# Notebook: a nanobody against a DUF4019 domain-containing protein

The target is a DUF4019 domain-containing protein from Novosphingobium; the sequence used may be one domain of it.

Target sequence: MEYLGSGPIDWLCSAEAFLALVDRDDWAASWQATHKSFQLLNTVDWWAKASEGVRGRVGKPITRRLEKVDFTPAPPNGYWTVTFKARYAKAGDVTETLQMASEDGGWKVTAITVE

Starting nanobody: EVQLVESGGGLVQPGGSLRLSCAASGRSISDYAMAWFRQAPGQEREFVAGIRRSDGSTLYADSVRGRFTNSRDNSKNTLYLQMNSLRAEDTAVYYCAASSRRFYVSSFTRYDMDYWGQGTLVTVSS

This is the structural model for those sequences.
Amino acid sequence: MEYLGSGPIDWLCSAEAFLALVDRDDWAASWQATHKSFQLLNTVDWWAKASEGVRGRVGKPITRRLEKVDFTPAPPNGYWTVTFKARYAKAGDVTETLQMASEDGGWKVTAITVE
Amino acid sequence: EVQLVESGGGLVQPGGSLRLSCAASGRSISDYAMAWFRQAPGQEREFVAGIRRSDGSTLYADSVRGRFTNSRDNSKNTLYLQMNSLRAEDTAVYYCAASSRRFYVSSFTRYDMDYWGQGTLVTVSS
């Protein structure tokens, strides 16, 4: 089984699935896809209000492409940082970065930037 | 860049209270997401409390929620941590930290923090 050539890159697939939820303004579902440590600090209601504010500032998503990935070795299983170049209707070209940590055999979002 | 100096640590009995201060210089603390972390012997540095850059809202680790209050005074450029109902498990070196990162949401890992104070020791014992 070859994970690098044709198999799942679980953290990348998870990052893209999360962004698909965010792209359609599904704040409840996107919150459910975040890491427990994120959820404990950020209520779903807070997340929705904050995300609506960001969407109002940047506008609708137009395009996104993966720019780079970086791995940080740290307990327990490290962190993946996934960086996209994106274009939004109001903000134009921005850099989106997701930080991913392991949870229950998968990868979940722990931090998000849009700049 | 910002410089951070913690003070207010000491020895206290279980059930007691302490107030930690983090004096900042060089830059205004309103420019940063601010947080307290702690490190007990043999443990990793862990998040205790934070203040989001975006809206100034406060966050707490579950282990301290309801007992600790995080606040800041921008006019004194100082972050505070009021610690009530202290337990032996709260014994640690407490660190003030600041992040210039533009995360609109995060879980406040130590890897998000750019600036750290030297720490102040809190010992809770009978």

Every interface described here is generated by a model, and every binding effect is a prediction made by scoring such interfaces; nothing is measured. Residues are numbered sequentially along each chain, not by an antibody scheme.

1. The first variant changes three CDR3 residues of the starting nanobody: F103M, V105F and Y111I. In the start, Phe103 sits against target strand residues Ala111 and Thr113. Val105 reaches target Phe38, Asn42, Trp46, Trp47 and Ile112, and shares a backbone-to-backbone hydrogen bond with Ile112. Tyr111 touches target Ala74 and Tyr79. Introduce the three swaps and what you get is a predicted improvement in binding, so this variant becomes the reference. Met103 now makes only slight contact with Ile112 and Thr113. Phe105 keeps its backbone bond and spreads over Phe38, Trp46, Trp47, Ala50, Val54 and Ile112, while Ile111 rests on Tyr79 and Gln99. Binder Thr109 and Asp112 also gain hydrogen bonds to Gln99. The swaps arrive together, so the gain cannot be assigned to any one of them.

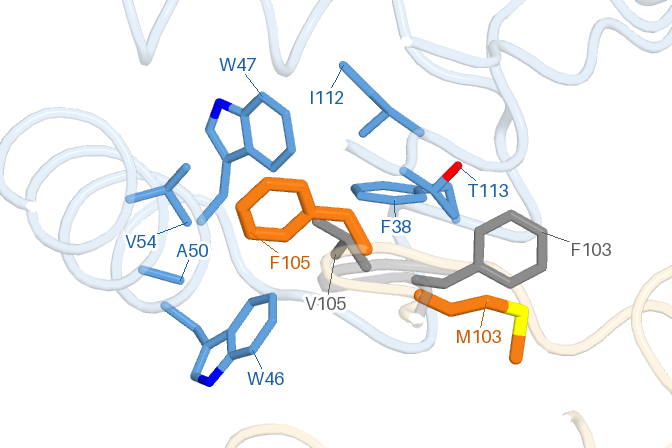
Close-up of F103M and V105F, with the old side chains in gray, the new ones in orange and target residues including Phe38, Trp46, Trp47 and Ile112 in blue. Each close-up shows one of several predicted models, with close polar atoms joined by dashes; the text goes by what most predictions agree on, which may be fewer bonds.

2. The next variant pairs R52S in CDR2 with S106N in CDR3. In the reference, the Arg52 side chain hydrogen-bonds to the backbone of target Leu41 and to Asn42, and lies against Trp46. Ser106 uses its own backbone to hydrogen-bond to Asn42. R52S with S106N, compared with the reference, is predicted to reduce affinity for the target by a large margin, and the reference stays. The model does not settle on a trustworthy interface, so the new contacts are unknown. One likely factor is that serine is much shorter than arginine and uncharged, so it should struggle to cover the same three target residues. What Asn106 contributes is not separable.

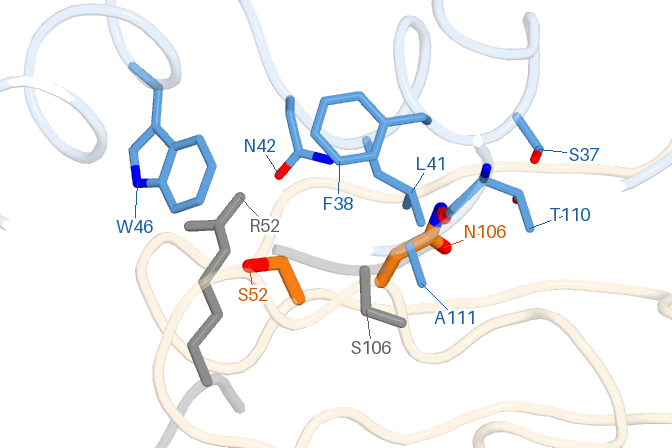
Close-up of R52S and S106N, with target residues including Leu41, Asn42 and Trp46.

3. A single swap follows in CDR3: I111Y, which puts back the starting residue. In the reference, Ile111 touches target strand residues Tyr79 and Gln99. I111Y binding outlook: likely negative, and strongly so; the reference stays. No dependable placement of Tyr111 comes out of the model. Tyrosine is larger and more polar than isoleucine, and probably suits this spot less well now that residues 103 and 105 have changed around it.

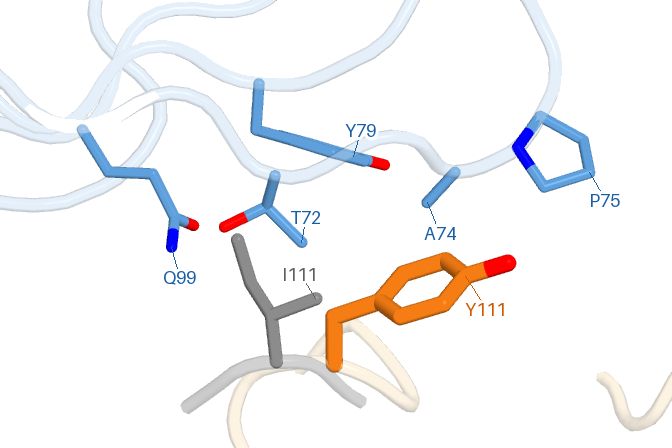
Close-up of I111Y, with target residues including Ala74, Tyr79 and Gln99.

4. This variant carries three CDR3 swaps: S107R, I111V and D112Y. Ser107 lies beside target Ser37 and Phe38, shares a backbone-to-backbone hydrogen bond with Thr110, and also bonds to the Thr110 backbone through its side chain. Ile111 touches Tyr79 and Gln99, and Asp112 hydrogen-bonds to Gln99. Entry S107R, I111V, D112Y, predicted effect: highly unfavorable for binding. The reference stays. The modelled interface is too uncertain to read contacts from. A long, charged arginine in place of a small serine is a plausible source of trouble, but the three swaps are not tested apart.

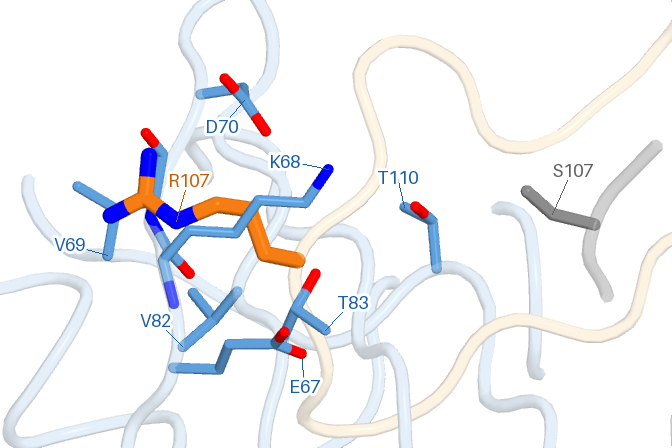
Close-up of S107R, the variant laid onto the earlier design's pose, with target residues including Lys68, Asp70 and Thr110.

5. Two CDR3 swaps come next, Y104F and I111F. Tyr104 touches target Val54, on a helix, and Val114, on a strand; Ile111 sits on Tyr79 and Gln99. Introduce this pair and what you get is a large predicted decline in binding, so the reference stays. The new side chains have no reliable position in the model. Phenylalanine is bulkier than isoleucine, which may count against it at 111, as it may for tyrosine there. The recorded contacts do not show what losing the Tyr104 hydroxyl costs.

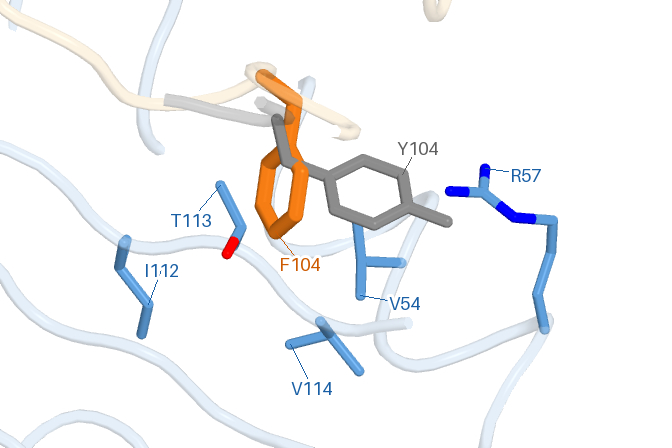
Close-up of Y104F, with target residues including Val54, Ile112 and Val114.

6. One CDR3 swap: F105A. Phe105 covers target Phe38, Trp46, Trp47, Ala50, Val54 and Ile112, and holds the backbone-to-backbone hydrogen bond with Ile112. F105A, compared with the reference, is predicted to enhance affinity for the target by a large margin, and it becomes the new reference. Ala105 keeps the backbone bond and still touches Phe38, Trp46 and Trp47. Nearby, Tyr104 gains contact with Trp47 and Ile112, and the Ser107 side chain gains a hydrogen bond to the Phe38 backbone. The small alanine probably leaves more room for these neighbors.

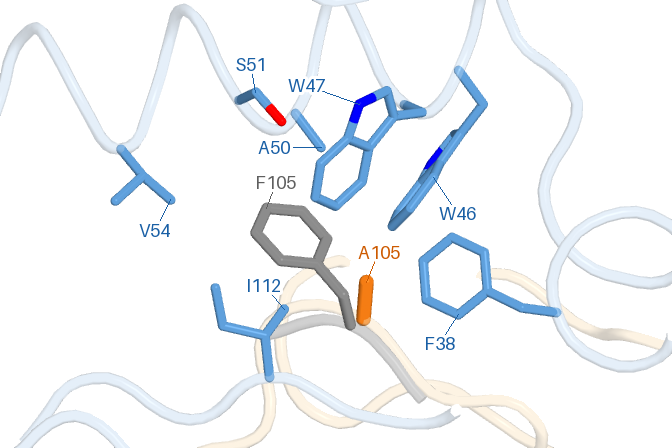
Close-up of F105A, with target residues including Phe38, Trp46, Trp47 and Ile112.

7. Three swaps, R52V in CDR2 with A105M and R110Y in CDR3. Arg52 still bonds to the Leu41 backbone and to Asn42 and lies on Trp46. Ala105 touches Phe38, Trp46 and Trp47 and keeps its backbone bond to Ile112, while Arg110 has no lasting target contact. R52V, A105M, R110Y binding outlook: likely negative, by a wide margin. The reference stays, and the model gives no interface firm enough to describe. Valine's side chain cannot form hydrogen bonds, so the Arg52 bonds would be lost; how much the other two swaps matter is unknown.

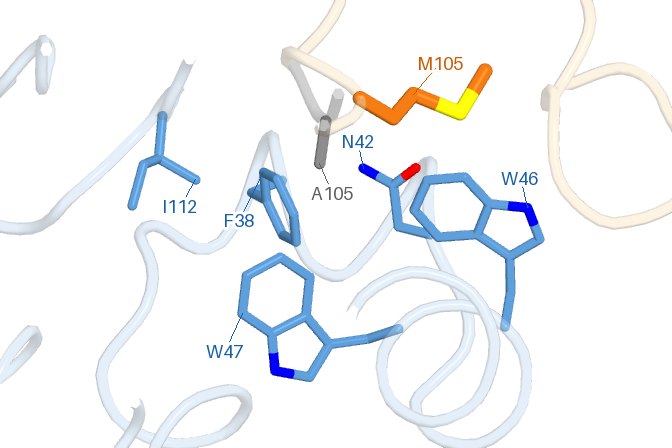
Close-up of A105M, with target residues including Phe38, Trp46, Trp47 and Ile112.

8. This variant joins R52T and S57R in CDR2 to T109I in CDR3. Arg52 has the same contacts with Leu41, Asn42 and Trp46. Ser57 only grazes Trp46, and Thr109 rests on Tyr79. Entry R52T, S57R, T109I, predicted effect: highly unfavorable for binding. The reference stays, with the new contacts unresolved. Threonine can hydrogen-bond but is far shorter than arginine, which may leave Leu41 and Asn42 out of reach. The other two swaps could also contribute.

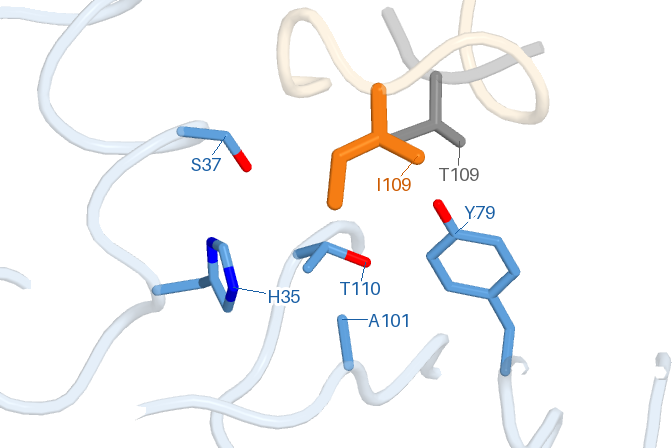
Close-up of T109I, with target residues including Ser37, Tyr79 and Thr110.

9. R52G in CDR2 is combined with I111L in CDR3. The residues replaced are Arg52, with its bonds to Leu41 and Asn42 and its contact with Trp46, and Ile111, which sits on Tyr79 and Gln99. Introduce both and what you get is a large predicted decline in binding; the reference stays. Again the model cannot place the variant with confidence. Glycine has no side chain to replace arginine's contacts, a likely part of the loss. Leucine is close to isoleucine in size and polarity, and its own effect is not isolated.

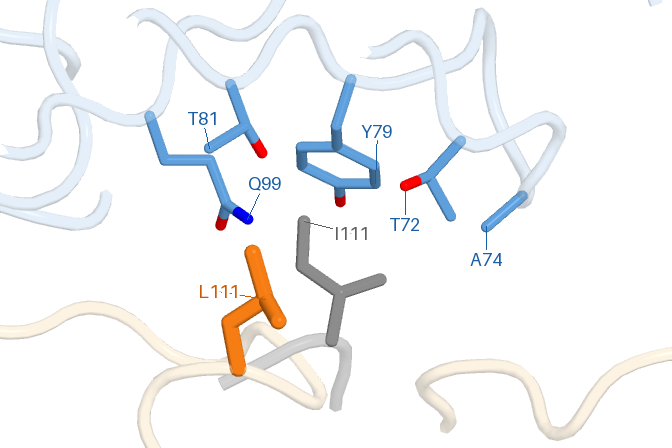
Close-up of I111L, with target residues including Ala74, Tyr79 and Gln99.

10. Two CDR3 swaps, Y104F and S107W. Tyr104 touches Trp47, Val54, Ile112 and Val114 and shares a backbone-to-backbone hydrogen bond with Ile112. Ser107 bonds to Ser37, to the backbones of Phe38 and Thr110 through its side chain, and to Thr110 backbone to backbone. Y104F with S107W, compared with the reference, is predicted to reduce affinity for the target sharply, so the reference stays. No credible new contacts emerge. Tryptophan is far bulkier than serine and probably cannot take over its compact set of hydrogen bonds, though Phe104 may share the blame.

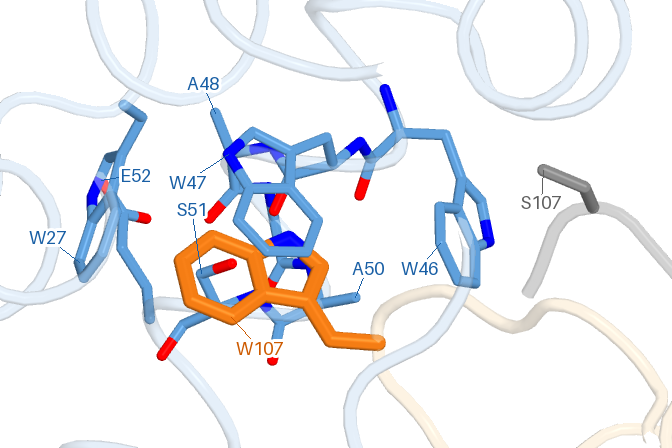
Close-up of S107W, the variant laid onto the earlier design's pose, with target residues including Trp46, Trp47 and Ser51.

11. A single CDR3 swap, M103F, puts back the starting residue. Met103 makes only light contact with target strand residues Ala111, Ile112 and Thr113. M103F binding outlook: likely positive, and the variant becomes the reference. Phe103 now sits firmly against the same three residues. Around it, Ile111 gains Thr72 and Ser106 gains Ala111, while Tyr104 loses Val114 and Ser107 loses its side contact with Thr110. The broad, nonpolar phenyl ring probably covers this strand better than methionine does.

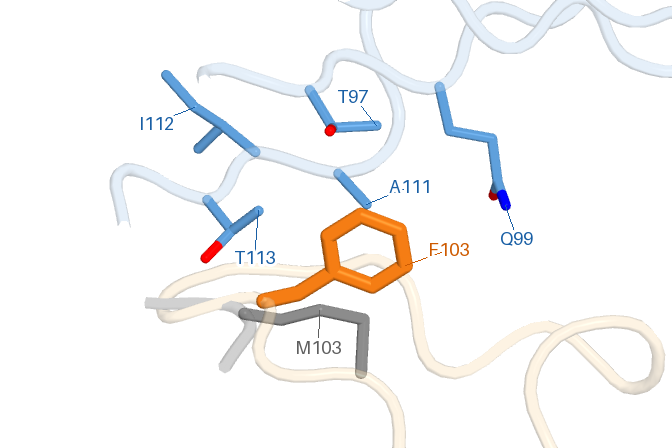
Close-up of M103F, with target residues including Ala111, Ile112 and Thr113.

12. Neighboring CDR3 residues change together: Y104W and A105G. Tyr104 touches Trp47, Val54, Ile112 and Thr113; Ala105 touches Phe38, Trp46 and Trp47. Each also shares a backbone-to-backbone hydrogen bond with Ile112. Entry Y104W, A105G, predicted effect: favorable for binding. This variant becomes the reference. Trp104 reaches Val22, Trp27, Trp47, Ser51, Val54, Ile112 and Val114, and adds a hydrogen bond to Ser51. Gly105 keeps only its backbone bond, and Arg102 gains one with Val114. The larger aromatic side chain likely helps by covering more nonpolar surface, but this trial does not separate it from the glycine.

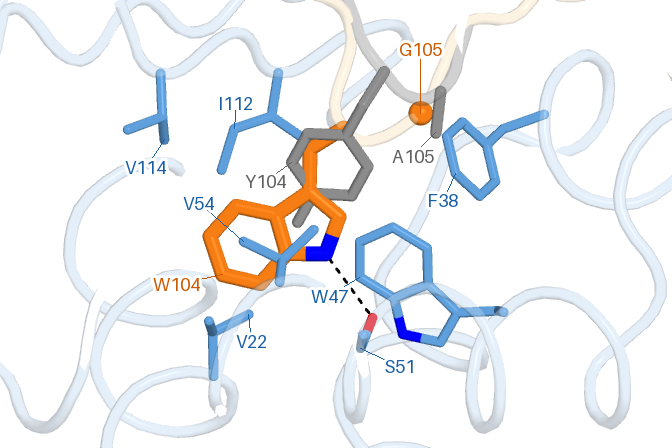
Close-up of Y104W and A105G, with target residues including Val22, Trp47, Ser51 and Ile112.

13. Three CDR3 swaps: R101H, G105A and D112A. Arg101 lightly touches Gln99, Thr113 and Glu115, Gly105 has its backbone bond to Ile112, and Asp112 brushes Gln99 and Ala111. Introduce all three and what you get is a large predicted decline in binding, so the reference stays. His101 has no lasting contact. Ala105 regains Phe38, Trp46 and Trp47, and Ala112 still only brushes the target. Arg52, though unchanged, loses its bond to Asn42 and its contact with Trp46. Histidine usually carries less positive charge than arginine, which may weaken attraction to the acidic Glu115, but the cause is not isolated.

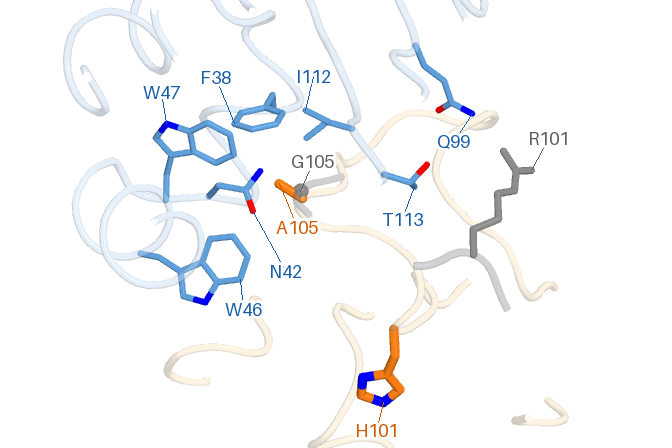
Close-up of R101H and G105A, with target residues including Phe38, Trp46, Gln99 and Thr113.

14. W104M and G105L change the same CDR3 pair as trial 12. Trp104 has its wide set of contacts from Val22 to Val114 and its bond to Ser51; Gly105 has only its backbone bond. W104M with G105L, compared with the reference, is predicted to reduce affinity for the target by a large margin. The reference stays. Met104 keeps the backbone bond but otherwise touches only Val54. Leu105 reaches Phe38, Trp46 and Trp47, yet Ser106 loses its backbone bond to Asn42. Methionine lacks tryptophan's broad aromatic surface, a probable part of the loss.

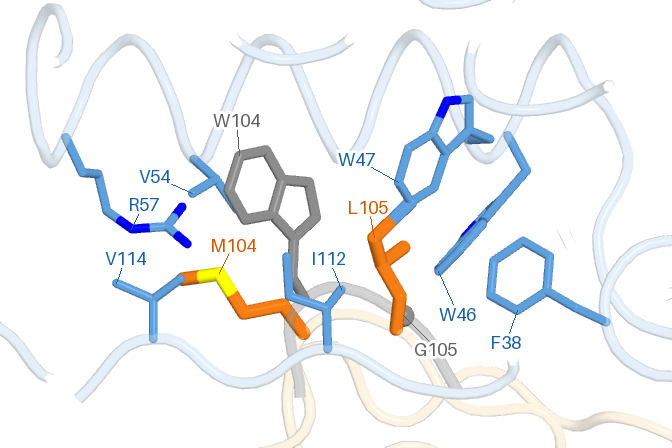
Close-up of W104M and G105L, with target residues including Phe38, Trp47, Val54 and Ile112.

15. One CDR3 swap, G105F, tests a large side chain where Gly105 offers only its backbone bond to Ile112. G105F binding outlook: likely negative, and strongly so; the reference stays. Phe105 keeps that bond and touches Phe18, Phe38, Trp47, Val109, Thr110, Ala111 and Ile112. In exchange, Arg52 loses its bond to the Leu41 backbone and Ser106 its backbone bond to Asn42. The bulky ring probably gains its contacts at its neighbors' expense.

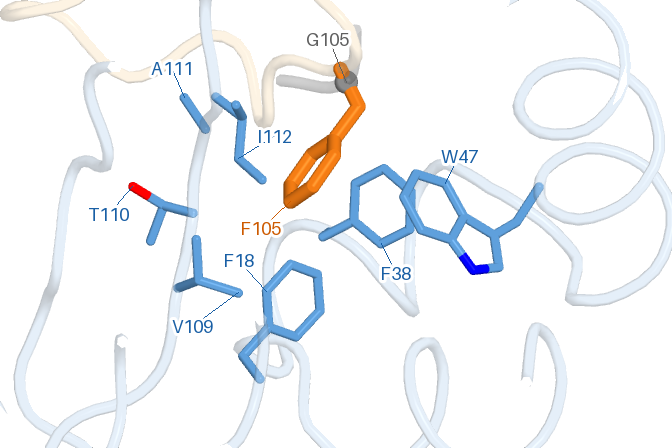
Close-up of G105F, with target residues including Phe18, Phe38, Trp47 and Ile112.

16. The last variant is a single CDR3 swap, W104F. Trp104 touches Val22, Trp27, Trp47, Ser51, Val54, Ile112 and Val114, with a hydrogen bond to Ser51 and a backbone bond to Ile112. Entry W104F, predicted effect: unfavorable for binding, a plain loss rather than a large one. The reference stays. Phe104 keeps Trp47, Val54, Ile112, Val114 and the backbone bond, but loses Val22, Trp27 and Ser51. Phenylalanine is smaller and its side chain cannot hydrogen-bond, which fits the loss.

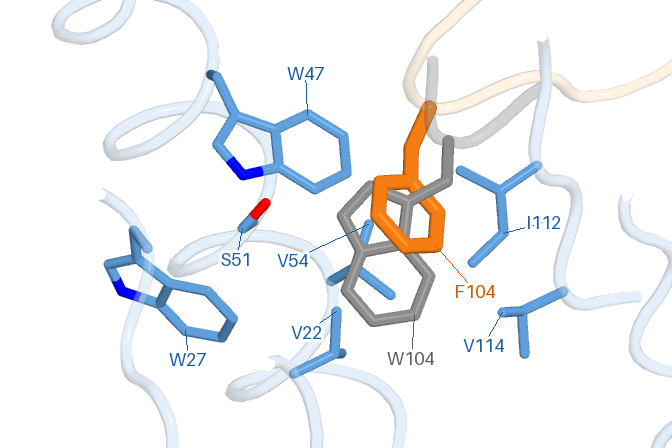
Close-up of W104F, with target residues including Val22, Trp27, Ser51 and Val54.

The overall best is the variant from trial 12, predicted to bind far better than the start. It differs from the start by Y104W, V105G and Y111I; Phe103 is back to its starting identity.

Final nanobody: EVQLVESGGGLVQPGGSLRLSCAASGRSISDYAMAWFRQAPGQEREFVAGIRRSDGSTLYADSVRGRFTNSRDNSKNTLYLQMNSLRAEDTAVYYCAASSRRFWGSSFTRIDMDYWGQGTLVTVSS

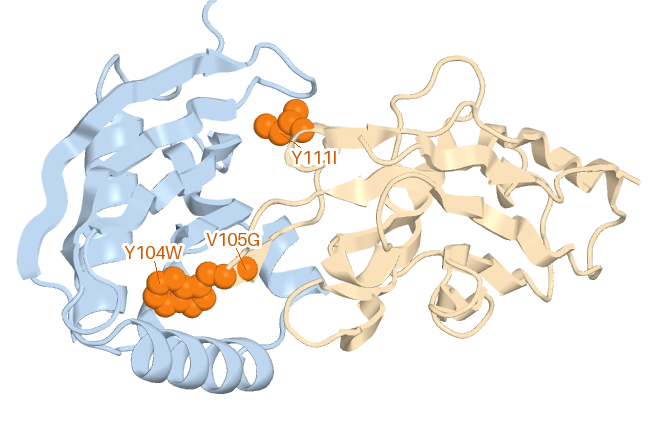
The whole final complex, target in pale blue and binder in pale orange, with side chains that differ from the start as orange spheres.

What this target wants, as far as the predictions go, is a CDR3 that runs along the strand from Thr110 to Val114 and places its bulk selectively. Position 104 favors a large aromatic side chain: tryptophan spans the helices and the strand, and phenylalanine alone is predicted to be worse. Position 105 favors very little side chain. Alanine alone beats phenylalanine there, and phenylalanine alone is costly in place of glycine; whether glycine beats alanine is not isolated. Position 103 favors phenylalanine over methionine against Ala111 and Thr113.

Position 111 favors isoleucine beside Tyr79 and Gln99. Tyrosine alone is predicted to be much worse, while valine, phenylalanine and leucine fail only in company. Keeping Arg52 for Leu41, Asn42 and Trp46, and a small, hydrogen-bonding Ser107 for Ser37, Phe38 and Thr110, also looks wise. Every variant that replaces either one is predicted to be far worse, though always with other swaps present. The main thing to avoid is judging a swap by how much it touches: at 105, a side chain with more contacts is predicted to weaken the whole.